Researcher: The target is an Immunity protein 63 domain-containing protein: MALEVSPELREILREPFGGGEGNPGFSFREIEFIIADRKLLLVGVAKISYQGSDETWRIPLSFEEEDYRAALASSPRPALEWFAMVVRENVIEWWHTRRLEPNMPFPARRLA

The starting design is a nanobody: EVQLVESGGGLVQAGGSLRLSCVASGIYDEDAYLAWYRQPPGNERDWVATIYDVTTIYADSVKGRFTVSRDNAKNTLYLQMNSLEPEDTATYYCWDFDRLIWGQGTLVTVSS

In silico complex, binder last:
Amino acid sequence: MALEVSPELREILREPFGGGEGNPGFSFREIEFIIADRKLLLVGVAKISYQGSDETWRIPLSFEEEDYRAALASSPRPALEWFAMVVRENVIEWWHTRRLEPNMPFPARRLA
Amino acid sequence: EVQLVESGGGLVQAGGSLRLSCVASGIYDEDAYLAWYRQPPGNERDWVATIYDVTTIYADSVKGRFTVSRDNAKNTLYLQMNSLEPEDTATYYCWDFDRLIWGQGTLVTVSS
């Protein structure tokens, strides 16, 4: 069975983020969640707005399924907010370094 | 405008095989993120398999029985389905995540 990603997590992640001093604005246009080989794979199509320019990127992140399930079982809403924060931090860090981050199973790809 | 057209569905006996095709009107490249999903009658759409570059990932329920592949020269994504079970009965959709495009679907019915 594919992980039933709660609608709440999807809603949290669709909220725009970033846009502070020195950071671009980010928003996910689409997010795919799948489980394979005991990993939760999140793949997002993100719009990145910086200094009047827009880019669209496919950005993958991978997490241990067991850790995600254990967090949800103990504290569902705080776990969702925590995962969303981790996702956002990884996306922002990737943007600044433009290299493969530890939780990226394959490189991000510019789509537009 | 890119469109995806699935074909190859039909009625098959349990234990049989089918090969589904998904033809794109645009060009696939090696790092396109393409997937198969299926929607069993009365249920939500479930992830089946993903291919990007040379990497393939499968849902646990189909691993070892289904093989995803692609022919970029023909802009075609394939799903080879072997050892079919009644639980594989569904409408199968191809998904181009990068372009956010679904195909129209092809029905697979597996009878005992």

How does it sit on the target?

Modeller: It lies mostly against strands. Numbering each chain sequentially, with no antibody scheme, the binder's CDR1 reaches target R109 through D29 and D31, while Y33 and framework Y37 hydrogen-bond to target E32. CDR2 meets target F106, and CDR3 covers a patch including target E30, V45 and R58. Framework W47 rests on target I34 and A36, and K63 pairs with target D37. All structures and binding effects here come from computation, not measurement.

Researcher: In CDR2, Y52 rests against target F106. Is binding preserved in the Y52V candidate?

Modeller: Preserved and improved, the prediction says. Valine still meets F106, so a compact hydrophobic group seems sufficient there. This becomes the current lead.

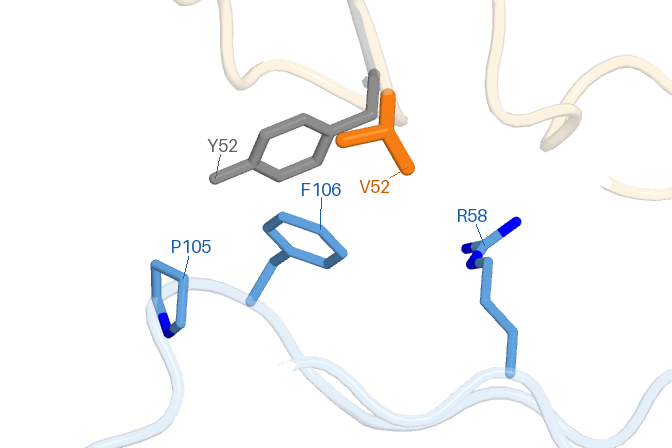
Y52V beside target R58, P105 and F106, with the old side chain gray, the new one orange and target residues blue. Only one of the repeated predictions is pictured each time, with dashes for its possible hydrogen bonds; the text goes by what most predictions agree on, which may be fewer bonds.

Researcher: A32 in CDR1 only grazes target R58 and R109. What does A32P do to the strength of the complex?

Modeller: Nothing notable is predicted. Proline grazes R58 alone, and such marginal contacts probably matter little. Alanine stays.

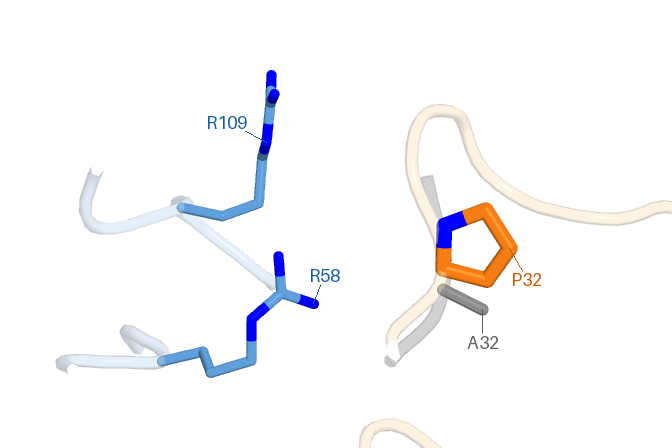
A32P with target R58 and R109.

Researcher: Besides its hydrogen bond to target E32, CDR1's Y33 lies against E32, V43, R58 and F106. Is Y33Q tighter or looser than the current lead?

Modeller: Far looser, by prediction, and no reliable binding pose emerges. Glutamine can hydrogen-bond, but probably cannot replace the ring's broad packing.

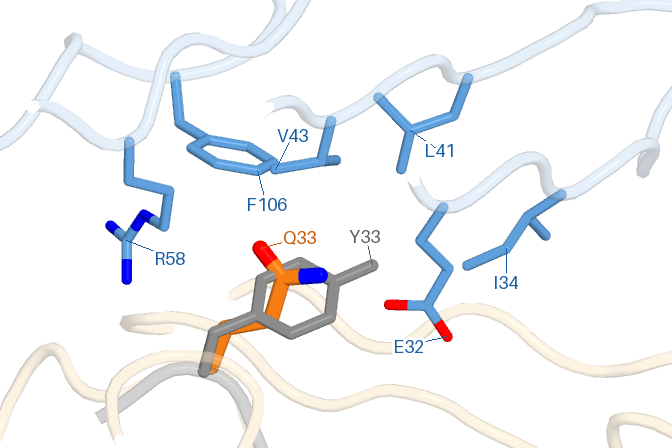
Y33Q with target E32, V43, R58 and F106.

Researcher: D98 in CDR3 forms a salt bridge with target R58 and touches L111. Does binding survive D98S?

Modeller: Predicted binding is greatly reduced, and the candidate's placement is uncertain. Serine is neutral, so losing the charge pairing is the likely cause.

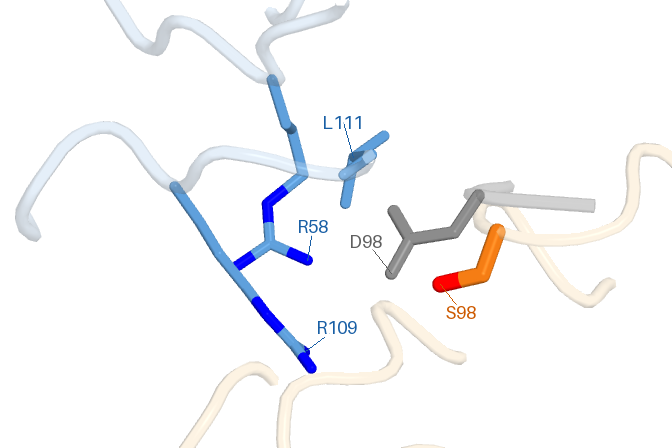
D98S laid onto the earlier design's pose, with target R58, R109 and L111.

Researcher: What does Y33W do to the complex, replacing the tyrosine that contacts target E32, V43, R58 and F106?

Modeller: It weakens the modelled complex severely, leaving no trustworthy pose. Being aromatic is apparently not enough, and the larger indole may not fit.

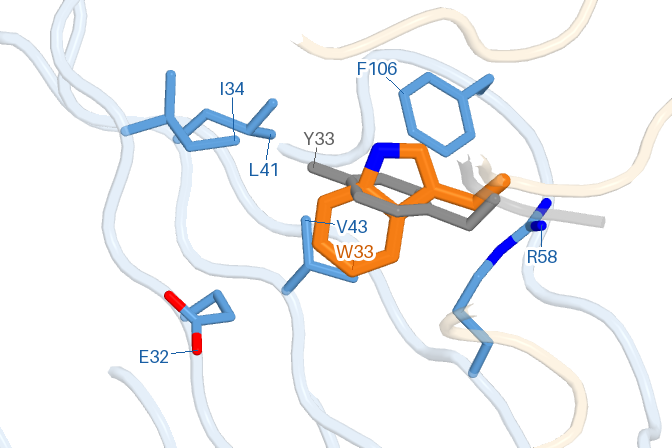
Y33W among target E32, V43, R58 and F106.

Researcher: Y33L puts an aliphatic side chain among those same four target residues. Tighter or looser?

Modeller: Much looser, as computed. Leucine keeps V43, R58 and F106 but loses both the packing and the hydrogen bond with E32, which suggests that reaching this glutamate matters.

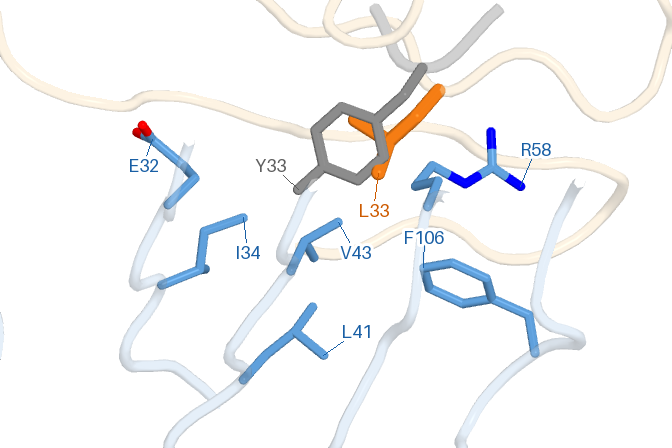
Y33L beside target E32, V43, R58 and F106.

Researcher: F97 in CDR3 covers target E30, E32, V43, G44, V45 and R58. Is binding preserved with F97L?

Modeller: Yes, and it is predicted to improve. Leucine retains all those contacts except G44, and may settle against the two valines more comfortably than a rigid ring. The current lead is now Y52V/F97L.

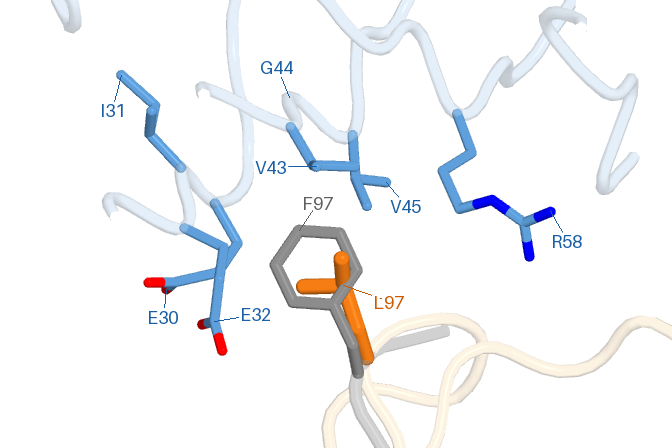
F97L with target E30, E32, V43, G44, V45 and R58.

Researcher: The binder's V52 touches target F106. How does V52I affect the strength of the complex?

Modeller: Computed strength is about the same. Isoleucine also touches F106, and its extra carbon seems to add nothing, so valine stays.

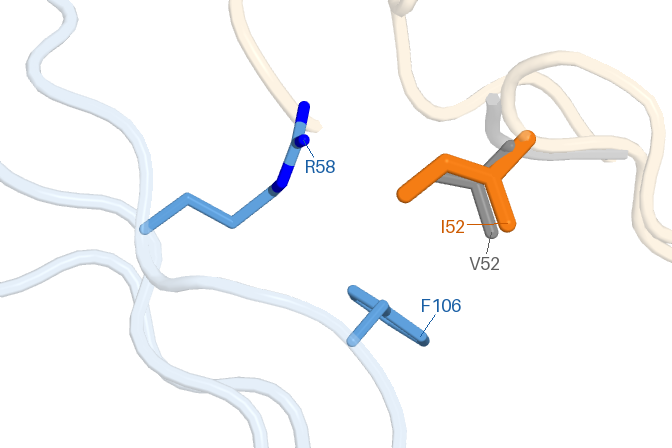
V52I near target R58 and F106.

Researcher: D98Q replaces the aspartate that pairs with target R58 and touches L111. Is that candidate tighter or looser?

Modeller: It is expected to be far looser, with no dependable pose. Glutamine is polar but longer and uncharged, again pointing to the salt bridge.

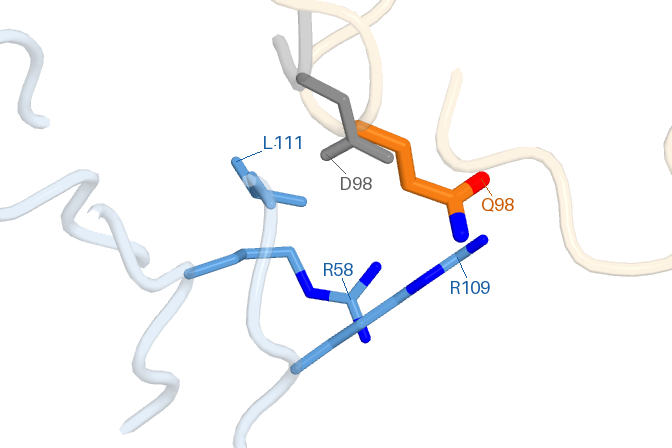
D98Q with target R58, R109 and L111.

Researcher: The binder's L97 sits against target E30, E32, V43, V45 and R58. Does L97W preserve binding?

Modeller: No, predicted binding falls sharply, and the nanobody cannot be placed with confidence. Tryptophan is probably too bulky for this spot on the strands.

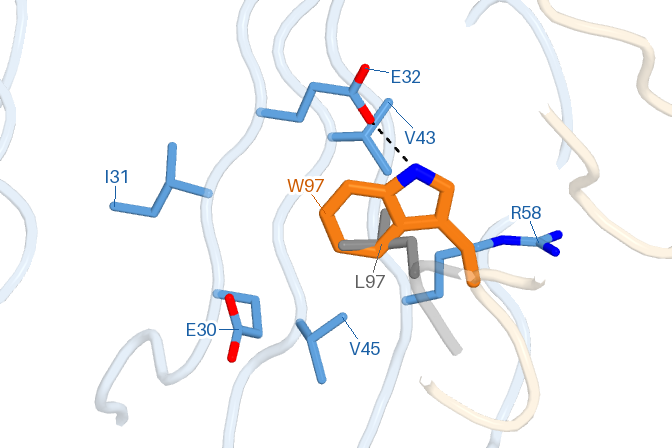
L97W among target E30, E32, V43, V45 and R58.

Researcher: What happens to the complex with V52M, at the valine contacting target F106?

Modeller: It is predicted to weaken greatly. Without a reliable pose, contacts cannot explain why. Size alone seems unlikely, since tyrosine is accommodated, but methionine's flexibility may carry a cost.

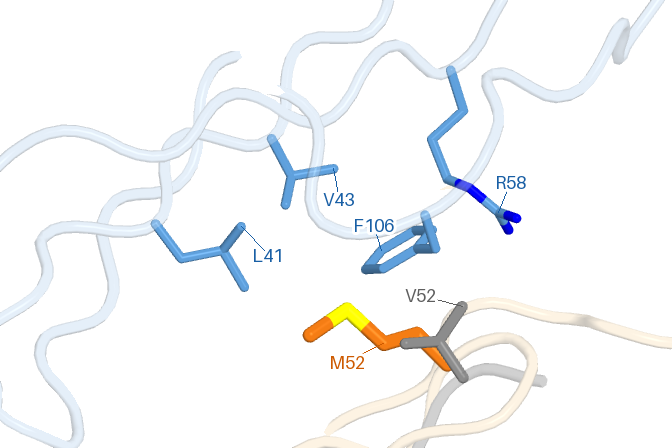
V52M with target L41, V43, R58 and F106.

Researcher: Y33H changes the ring lying against target E32, V43, R58 and F106. Tighter or looser than the current lead?

Modeller: Far looser in the prediction, with the pose unresolved. Histidine may be too short to reach E32 while filling the space that tyrosine does.

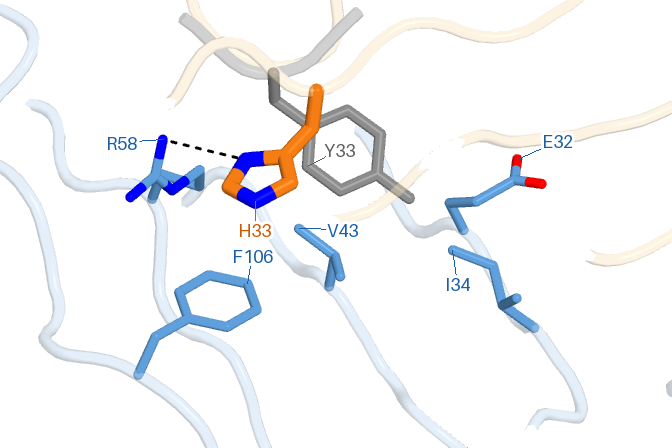
Y33H beside target E32, V43, R58 and F106.

Researcher: L100 in CDR3 leans on target E30. Is binding preserved with L100I?

Modeller: Preserved and improved, as modelled. Isoleucine touches target R29 as well as E30, although the binder's L97 loses its contact with target R58. Branching nearer the backbone may suit the carbon stems of R29 and E30. The substitution joins the current lead.

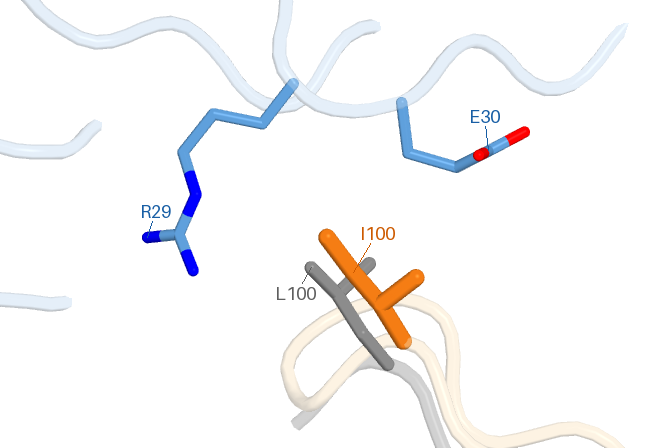
L100I with target R29 and E30.

Researcher: With I100 against target R29 and E30, what does I100Q do to the complex?

Modeller: It weakens it, by prediction. Glutamine keeps E30 but loses R29. Although both are charged, they seem better served here by hydrophobic packing than by a polar amide.

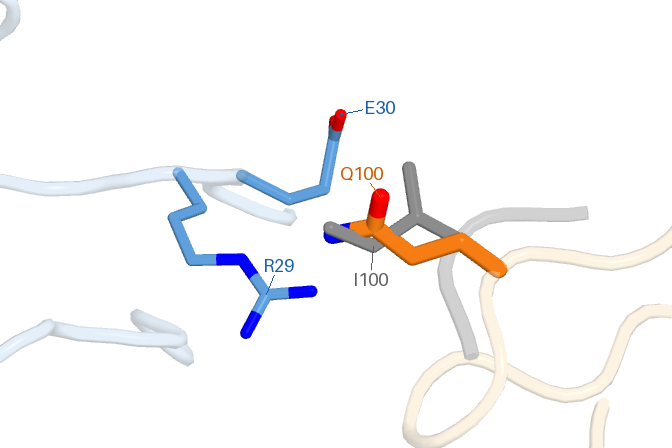
I100Q beside target R29 and E30.

Researcher: L97 now contacts target E30, E32, V43 and V45. Is the L97V candidate tighter or looser?

Modeller: Much looser, as computed. Valine only brushes E32, V45 and R58, and a hydrogen bond from the binder's W95 to target E32 disappears. It is probably too short to fill the site.

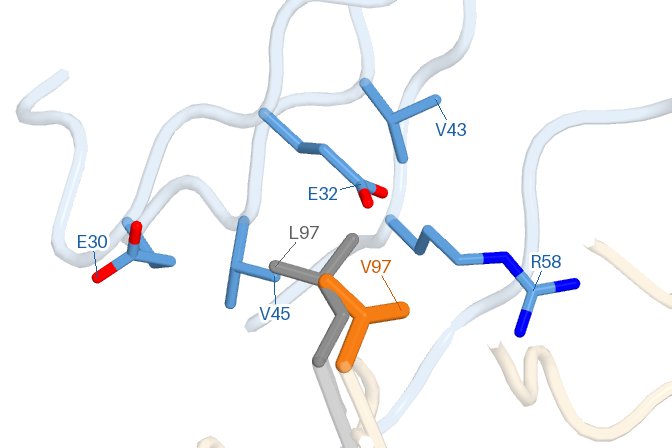
L97V among target E30, E32, V43, V45 and R58.

Researcher: D98 still pairs with target R58 and touches L111. Is binding preserved with D98L?

Modeller: No, it is predicted to drop steeply, with no convincing pose. Leucine might suit L111, but that apparently cannot make up for the lost charge.

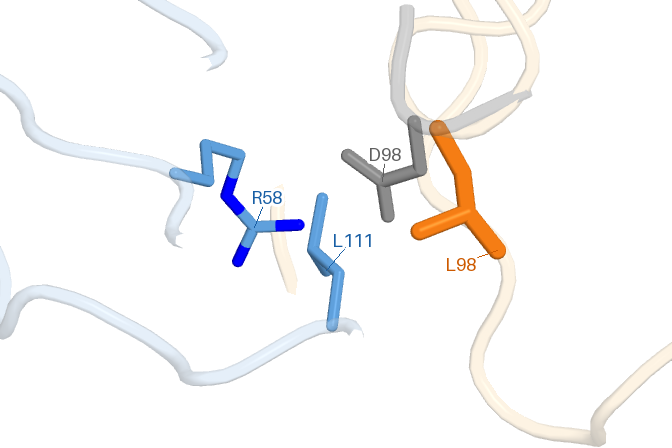
D98L laid onto the earlier design's pose, with target R58 and L111.

Researcher: Which design comes out best overall?

Modeller: Y52V/F97L/L100I, which has a confidently modelled interface and is predicted to bind far better than the start: EVQLVESGGGLVQAGGSLRLSCVASGIYDEDAYLAWYRQPPGNERDWVATIVDVTTIYADSVKGRFTVSRDNAKNTLYLQMNSLEPEDTATYYCWDLDRIIWGQGTLVTVSS

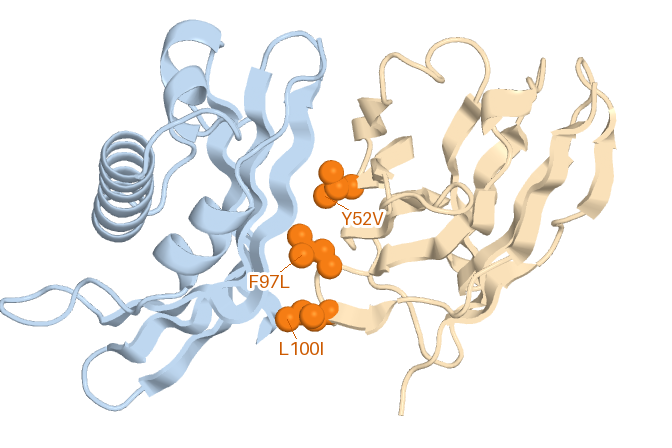
The whole final complex, with the target pale blue, the binder pale orange and the Y52V/F97L/L100I side chains as orange spheres.

Researcher: So what does this target want from a binder?

Modeller: The predictions favor closely fitted packing, with charge pairing around it. On the binder, keep tyrosine at 33, against target E32, V43, R58 and F106. Its hydrogen bond to E32 is absent from the final model, so its shape may matter as much as its hydroxyl. Keep aspartate at 98, opposite target R58.

Medium or compact branched hydrophobic side chains are favored at three binder positions: leucine at 97 over target V43 and V45, valine or isoleucine at 52 against F106, and isoleucine at 100 along R29 and E30.

Other binder residues support the modelled interface, though no substitution tests them. D29 and D31 pair with target R109, Y37 and W95 hydrogen-bond to target E32, and W47 covers target I34 and A36. K63 pairs with target D37, which also has the binder's like-charged D60 nearby.

The predictions argue against glutamine, histidine, leucine or tryptophan at 33, removing the charge at 98, going as large as tryptophan or as small as valine at 97, methionine at 52 and glutamine at 100.